# Fitting a nanobody to a bacterial glutaredoxin domain

A cysteine marks our site, the first of the closely spaced pair typical of glutaredoxins. It belongs to our target, a glutaredoxin domain-containing protein from Bacillaceae, and our binder is a nanobody.

The target sequence: MKMMIIEPPSFRHPPGCQLTAFGTNHKSIHGRFVKMNKVTVYTTTHCPYCMMLKKFLKEQDIPFTEVNLDKNPSMIAKLVNTTGQLGVPQTEVNGRWIIGYDPTRILEALK

The starting nanobody: QVQLQESGGGSVQAGGSLTLSCAASGYTSSIKSTGWFRQAPGKENEGVAAIVTKLGVTTYADSVKGRFTISRDNAKDTVYLRMNSLKPEDTAIYYCASSKSYMWEPGQKLYWGQGTQVTVSS

We number sequentially along each chain, without an antibody numbering scheme. Every structure and every effect on binding here is computed, and none is measured.

That cysteine is the target's C47. The nanobody's CDR3 lies across it, the nearby Y49, and a loop running from G84 to V88. CDR2 meets a target helix bearing I76, A77 and V80, while framework residue W112 reaches the target's N-terminal tail.

Each step modifies the best design so far, which we call the template. Substituted residues are always the nanobody's, and the partners they touch are the target's.

## W104R

We begin in CDR3, where W104 rests against L86 and forms backbone-to-backbone hydrogen bonds with L86 and V88. With arginine there, predicted affinity is higher, and this becomes the template.

Arginine keeps all those interactions, so its own contacts do not explain the gain. The pose shifts, bringing the binder's T59 against L86 and its E105 near the similarly charged D70.

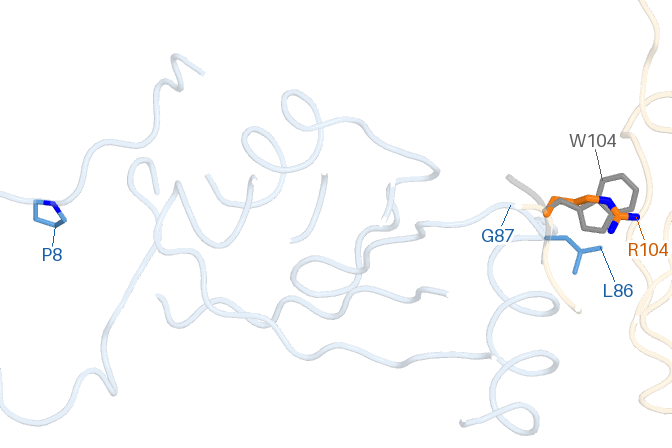
W104R beside target P8, L86 and G87, with the old side chain gray, the new one orange and target residues blue. Here and below, any dashes link polar atoms that lie close in one sampled model; the description keeps to bonds found in a majority of the models.

## L55M, M103F and P106D

Now three substitutions together. L55 in CDR2 grazes P73 and I76. In CDR3, M103 nestles among T44, L69, I76, L86 and V88, and P106 leans on Y49. The combination is predicted to be strongly deleterious, so we discard it.

No reliable pose emerges. A rigid ring may not fit where flexible methionine does, but we cannot separate that from the other two substitutions.

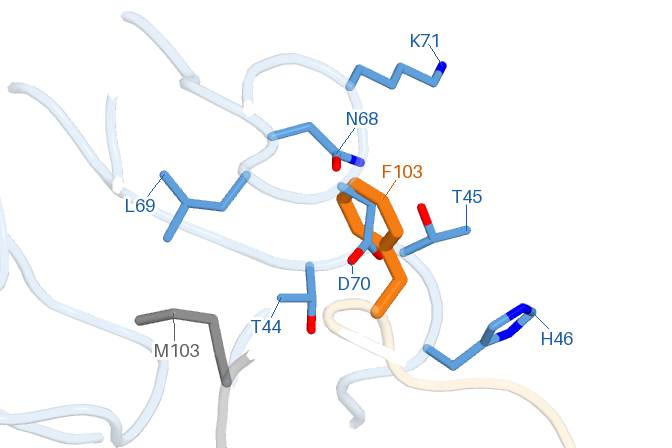
M103F, overlaid on the template's pose, with target T44, H46, L69 and D70.

## Y102W

Y102 in CDR3 lies against P73 and I76 of the target helix. Enlarging it to tryptophan is predicted to weaken binding, and tyrosine stays.

Tryptophan touches I76 but loses P73, which suggests that the larger ring sits less well here.

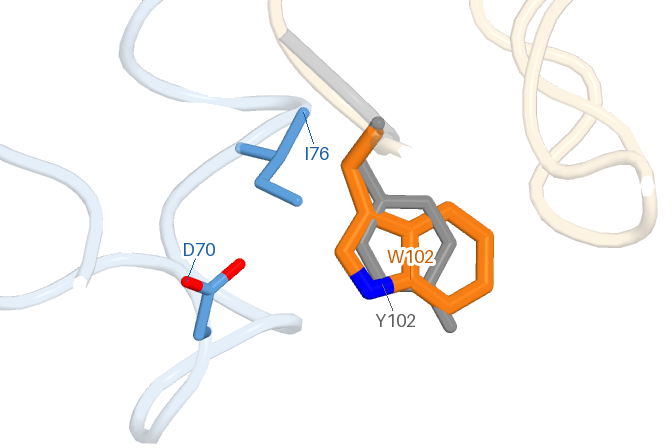
Y102W near target D70 and I76, with the old binder overlaid on the new pose.

## E105Y

E105 in CDR3 hydrogen-bonds to T44 and touches V88, with the acidic D70 close by. When we put in tyrosine, predicted affinity increases sharply, and we have a new template.

In a shifted pose, tyrosine hydrogen-bonds to the H46 backbone and contacts H46, C47, P48 and V88, while the binder's V52 meets L86. The likely benefit is twofold: a charge repulsion disappears, and a broad ring covers the cysteine loop.

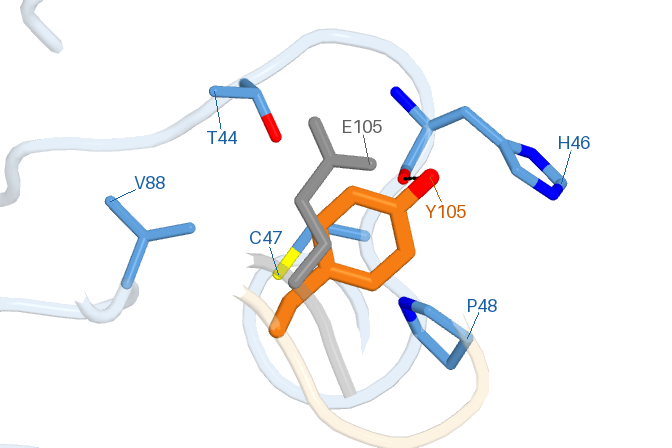
E105Y among target T44, H46, C47, P48 and V88.

## V52L

Over in CDR2, V52 touches L86. Leucine, one carbon larger, is predicted to be neutral, so the template keeps valine.

Leucine also touches L86. As the pose adjusts, the binder's L55 gains I76 and its M103 trades I76 for V80, while Y102 loses P73. These gains and losses may simply cancel.

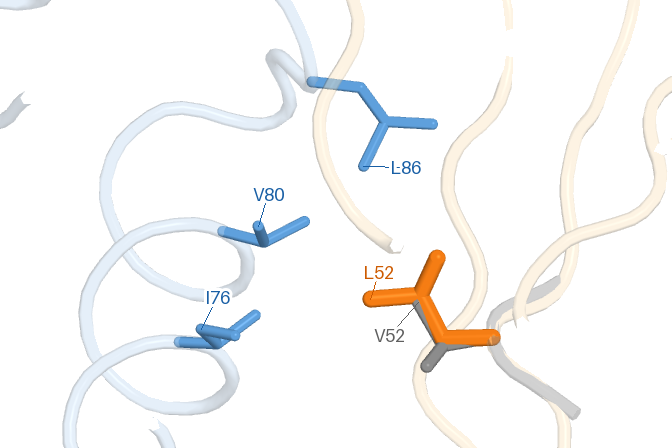
V52L with target I76, V80 and L86, the old binder overlaid on the new pose.

## P106A

Back in CDR3, we exchange P106, which leans on Y49, for alanine. This is predicted to be helpful, and we carry it forward.

Alanine still meets Y49, and the shifted pose actually loses the V52 contact with L86 and the Y105 contact with V88. The contacts offer no explanation, though removing proline's ring may let the loop settle more comfortably.

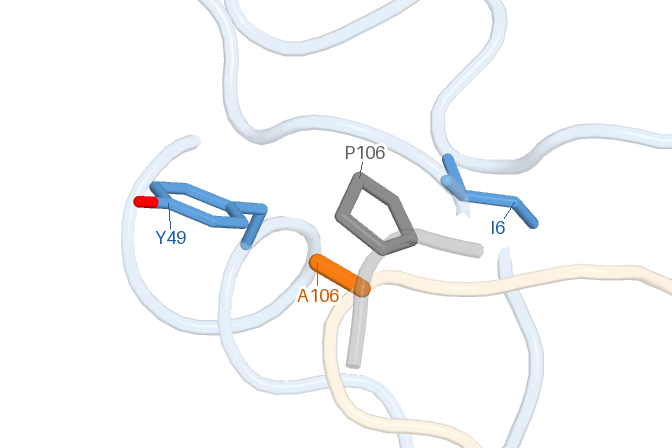
P106A beside target I6 and Y49.

## Y102E

We return to Y102, still against P73 and I76, and try glutamate. Predicted affinity is far lower, and we reject the substitution.

Without a dependable pose, we can only infer why. Glutamate gives up the ring and brings a negative charge to a nonpolar patch near the target's D70.

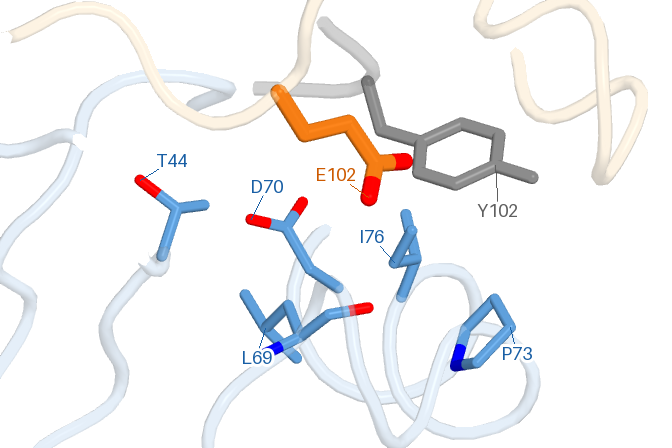
Y102E, overlaid on the template's pose, with target T44, L69, D70, P73 and I76.

## L110F

L110 in CDR3 has no consistent partner on the target. Phenylalanine leaves predicted affinity about the same and is not adopted.

The ring only brushes M3, M4 and I6 in the tail, probably too lightly to matter. Elsewhere, the binder's V52 regains L86, while its T59 loses a hydrogen bond to the G84 backbone.

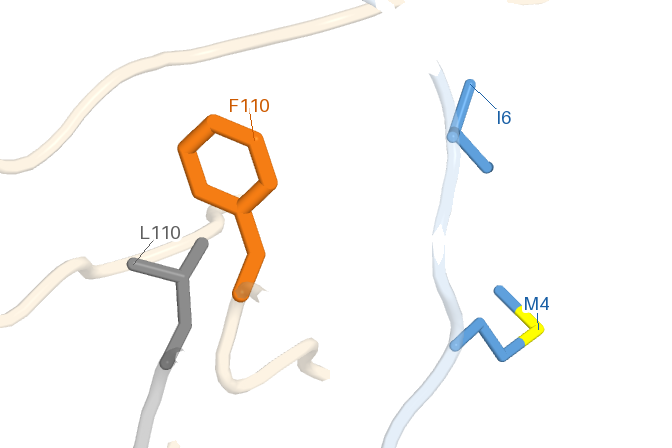
L110F near target M4 and I6.

## Y105S

In the current template, Y105 covers H46 and C47. Shrinking it to serine is predicted to be very harmful, so we keep tyrosine.

Serine touches C47 and even hydrogen-bonds to the H46 backbone, but it no longer lies against H46. Apparently a hydroxyl cannot replace the surface that the ring supplies.

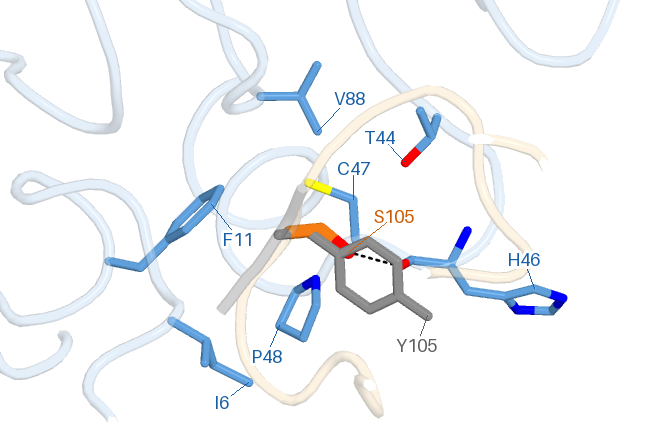
Y105S with target T44, H46, C47, P48 and V88.

## V57L

V57 in CDR2 sits on A77 and V80 of the helix. With leucine, predicted affinity is essentially unchanged, and the template stands.

Leucine adds I76, and the binder's V52 meets L86. Its T59 comes to rest on V80 and G84 but loses the hydrogen bond to G84. More contact need not mean a better interface.

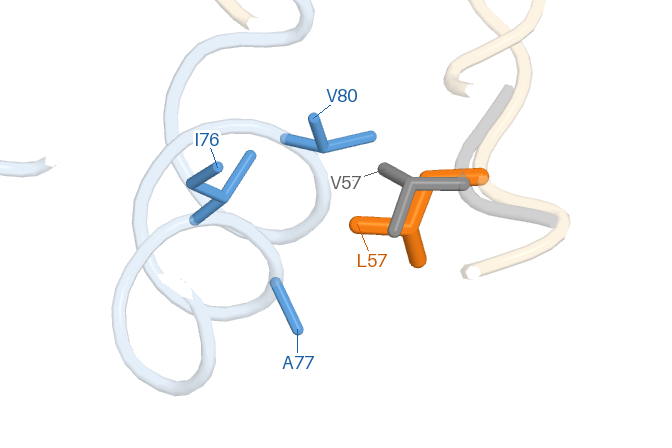
V57L against target I76, A77 and V80.

## V52L, L55Q and L110M

Here V52 is only just touching L86, L55 skims P73 and I76, and L110 has no regular partner. Changing all three is predicted to strengthen binding, and all three enter the template.

L52 now rests on L86 and Q55 on A77, while M110 remains without a steady contact. The binder's V57 gains N81, M103 trades I76 for V80, and T59 exchanges its G84 hydrogen bond for simple contact. CDR2 may be better seated, but no single substitution earns the credit; V52L alone was neutral on an earlier template.

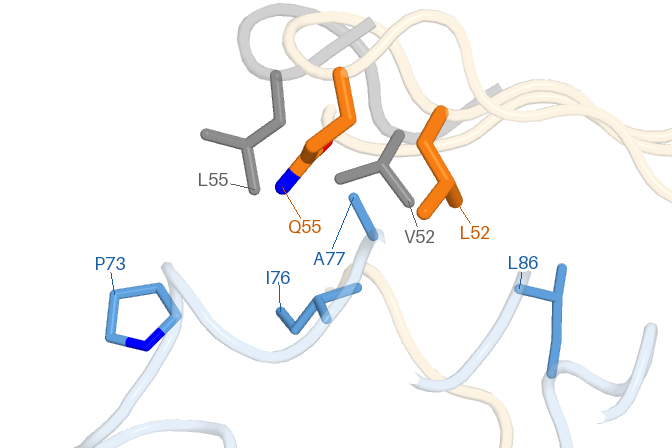
L55Q and V52L with target P73, I76, A77 and L86.

## V57S, R104V and Y111W

V57 now contacts A77, V80 and N81. R104 lies on L86 and makes the backbone hydrogen bonds, and Y111 in CDR3 has no lasting contact. With these three replaced, predicted affinity decreases steeply, and we keep none.

Serine hardly reaches its helix partners, and valine retains the hydrogen bonds but loses side-chain contact with L86. W111 picks up M3 and the binder's Y105 picks up P48, apparently without compensating. This step alone cannot apportion the loss.

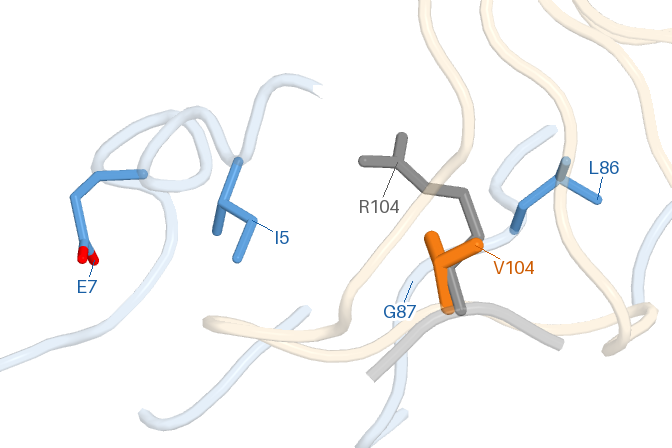
R104V near target I5, E7, L86 and G87.

## Y111F

Next we remove just the hydroxyl from Y111, which has no steady partner. The substitution is predicted to be harmless but brings no gain, so tyrosine remains.

Phenylalanine finds no partner either, as we might expect at the margin of the interface.

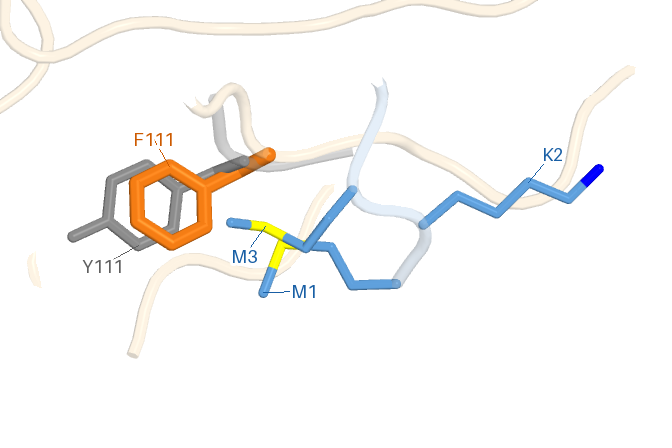
Y111F with target M1, K2 and M3.

## Y105D, A106D and Y111H

Y105 covers H46 and C47, A106 touches Y49, and Y111 is still free. Two aspartates and a histidine in their place are predicted to weaken binding greatly, and the template is retained.

D105 hydrogen-bonds to T44 and touches C47 but loses H46. D106 meets R12, P48 and Y49, while H111 finds nothing steady. The binder's V57 also loses N81, and its T59 loses G84. Losing the ring at 105 is a plausible cause, given the serine result, but it is not isolated here.

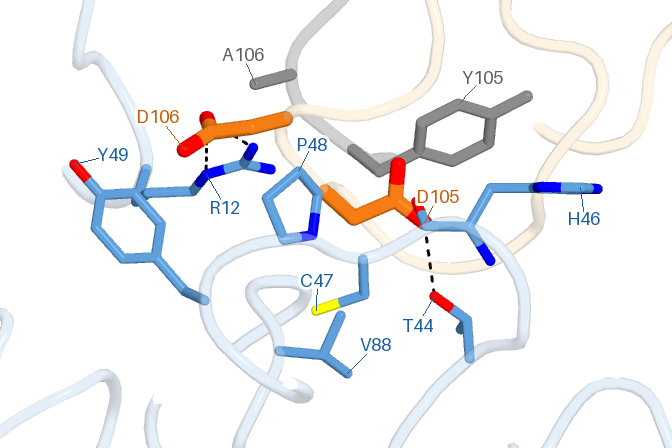
Y105D and A106D with target R12, T44, H46, C47, P48 and Y49.

## V57T

Threonine resembles valine in shape, with a hydroxyl replacing one methyl. We try it at V57, against A77, V80 and N81. The swap is predicted to be neutral, and valine stays.

Threonine keeps only V80, suggesting that the other two contacts contribute little.

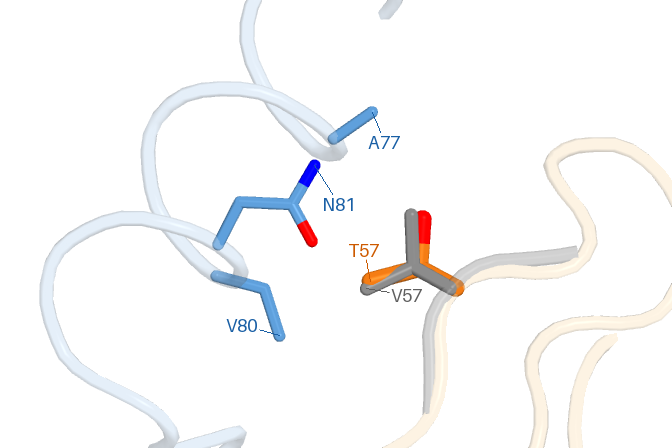
V57T beside target A77, V80 and N81.

## L52K

L52 rests on the target's L86, and we replace it with lysine. Predicted affinity is much lower, so leucine is kept.

The modelling yields no trustworthy pose. Since valine and leucine both work here, the likely problem is burying a charge against a hydrophobic surface.

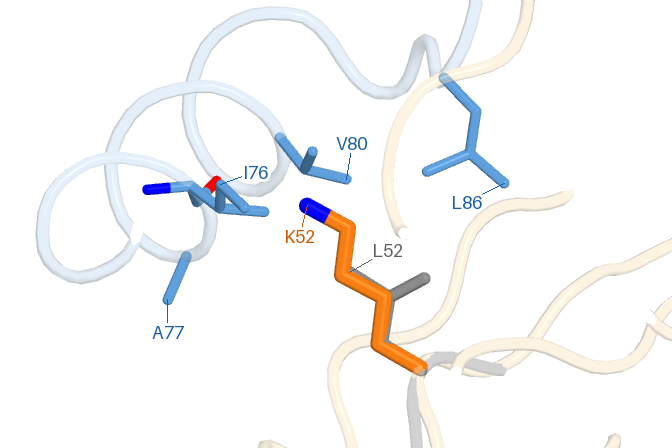
L52K, overlaid on the template's pose, with target I76, A77, V80 and L86.

## R104V

Now we change R104 alone, with its L86 contact and its backbone bonds to L86 and V88. Valine is predicted to be highly deleterious and is dropped. This substitution could therefore account for much of the loss when it came with V57S and Y111W.

Valine keeps those interactions and adds I6, while the binder's W112 loses M4 in the shifted pose. The contacts do not explain so large a loss. Perhaps a short, β-branched side chain suits this spot less than the longer arginine or tryptophan.

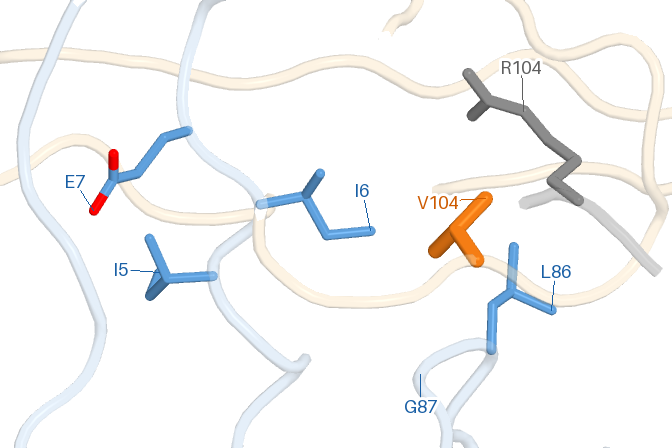
R104V with target I5, I6, E7, L86 and G87.

## T59H

T59 in CDR2 lies against G84 and L86. With histidine, predicted affinity decreases markedly, and we retain threonine.

Histidine hydrogen-bonds to the G84 backbone and keeps L86, but the pose moves. The binder's Q55 loses A77, V57 loses N81, and M103 swaps V80 for I76. The bulkier ring may be levering CDR2 away from the helix.

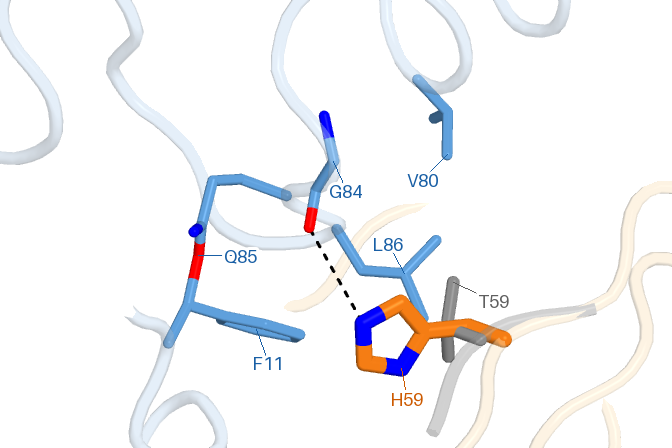
T59H with target V80, G84, Q85 and L86.

## The resulting design

Our best design carries V52L, L55Q, W104R, E105Y, P106A and L110M. Its interface is modelled with confidence, and its predicted affinity is far higher than that of the starting nanobody.

Its sequence: QVQLQESGGGSVQAGGSLTLSCAASGYTSSIKSTGWFRQAPGKENEGVAAILTKQGVTTYADSVKGRFTISRDNAKDTVYLRMNSLKPEDTAIYYCASSKSYMRYAGQKMYWGQGTQVTVSS

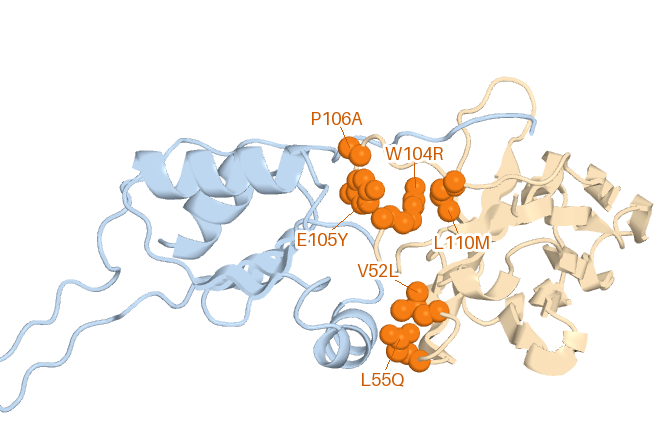
The final complex, with the target pale blue, the binder pale orange and the substituted side chains as orange spheres.

## What this target wants

The predictions favor a CDR3 that pairs its backbone at 104 with the target's L86 and V88, with arginine preferred there to tryptophan or valine. Beside it, M103 fills a largely hydrophobic pocket among T44, L69, V80, L86 and V88, although we never vary it alone. They favor tyrosine at 105 to cover H46 and C47, tyrosine at 102 against I76, and alanine over proline at 106 beside Y49.

In CDR2, they favor a nonpolar residue at 52 and a compact threonine at 59, both against L86. Q55 and V57 meet the helix, and 57 also tolerates leucine or threonine. Positions 110 and 111 appear to matter little.

The predictions argue against lysine at 52, histidine at 59, glutamate or tryptophan at 102, valine at 104, and small or acidic residues at 105. Across this site, they tend to favor a well-fitting side chain over one that merely adds a hydrogen bond.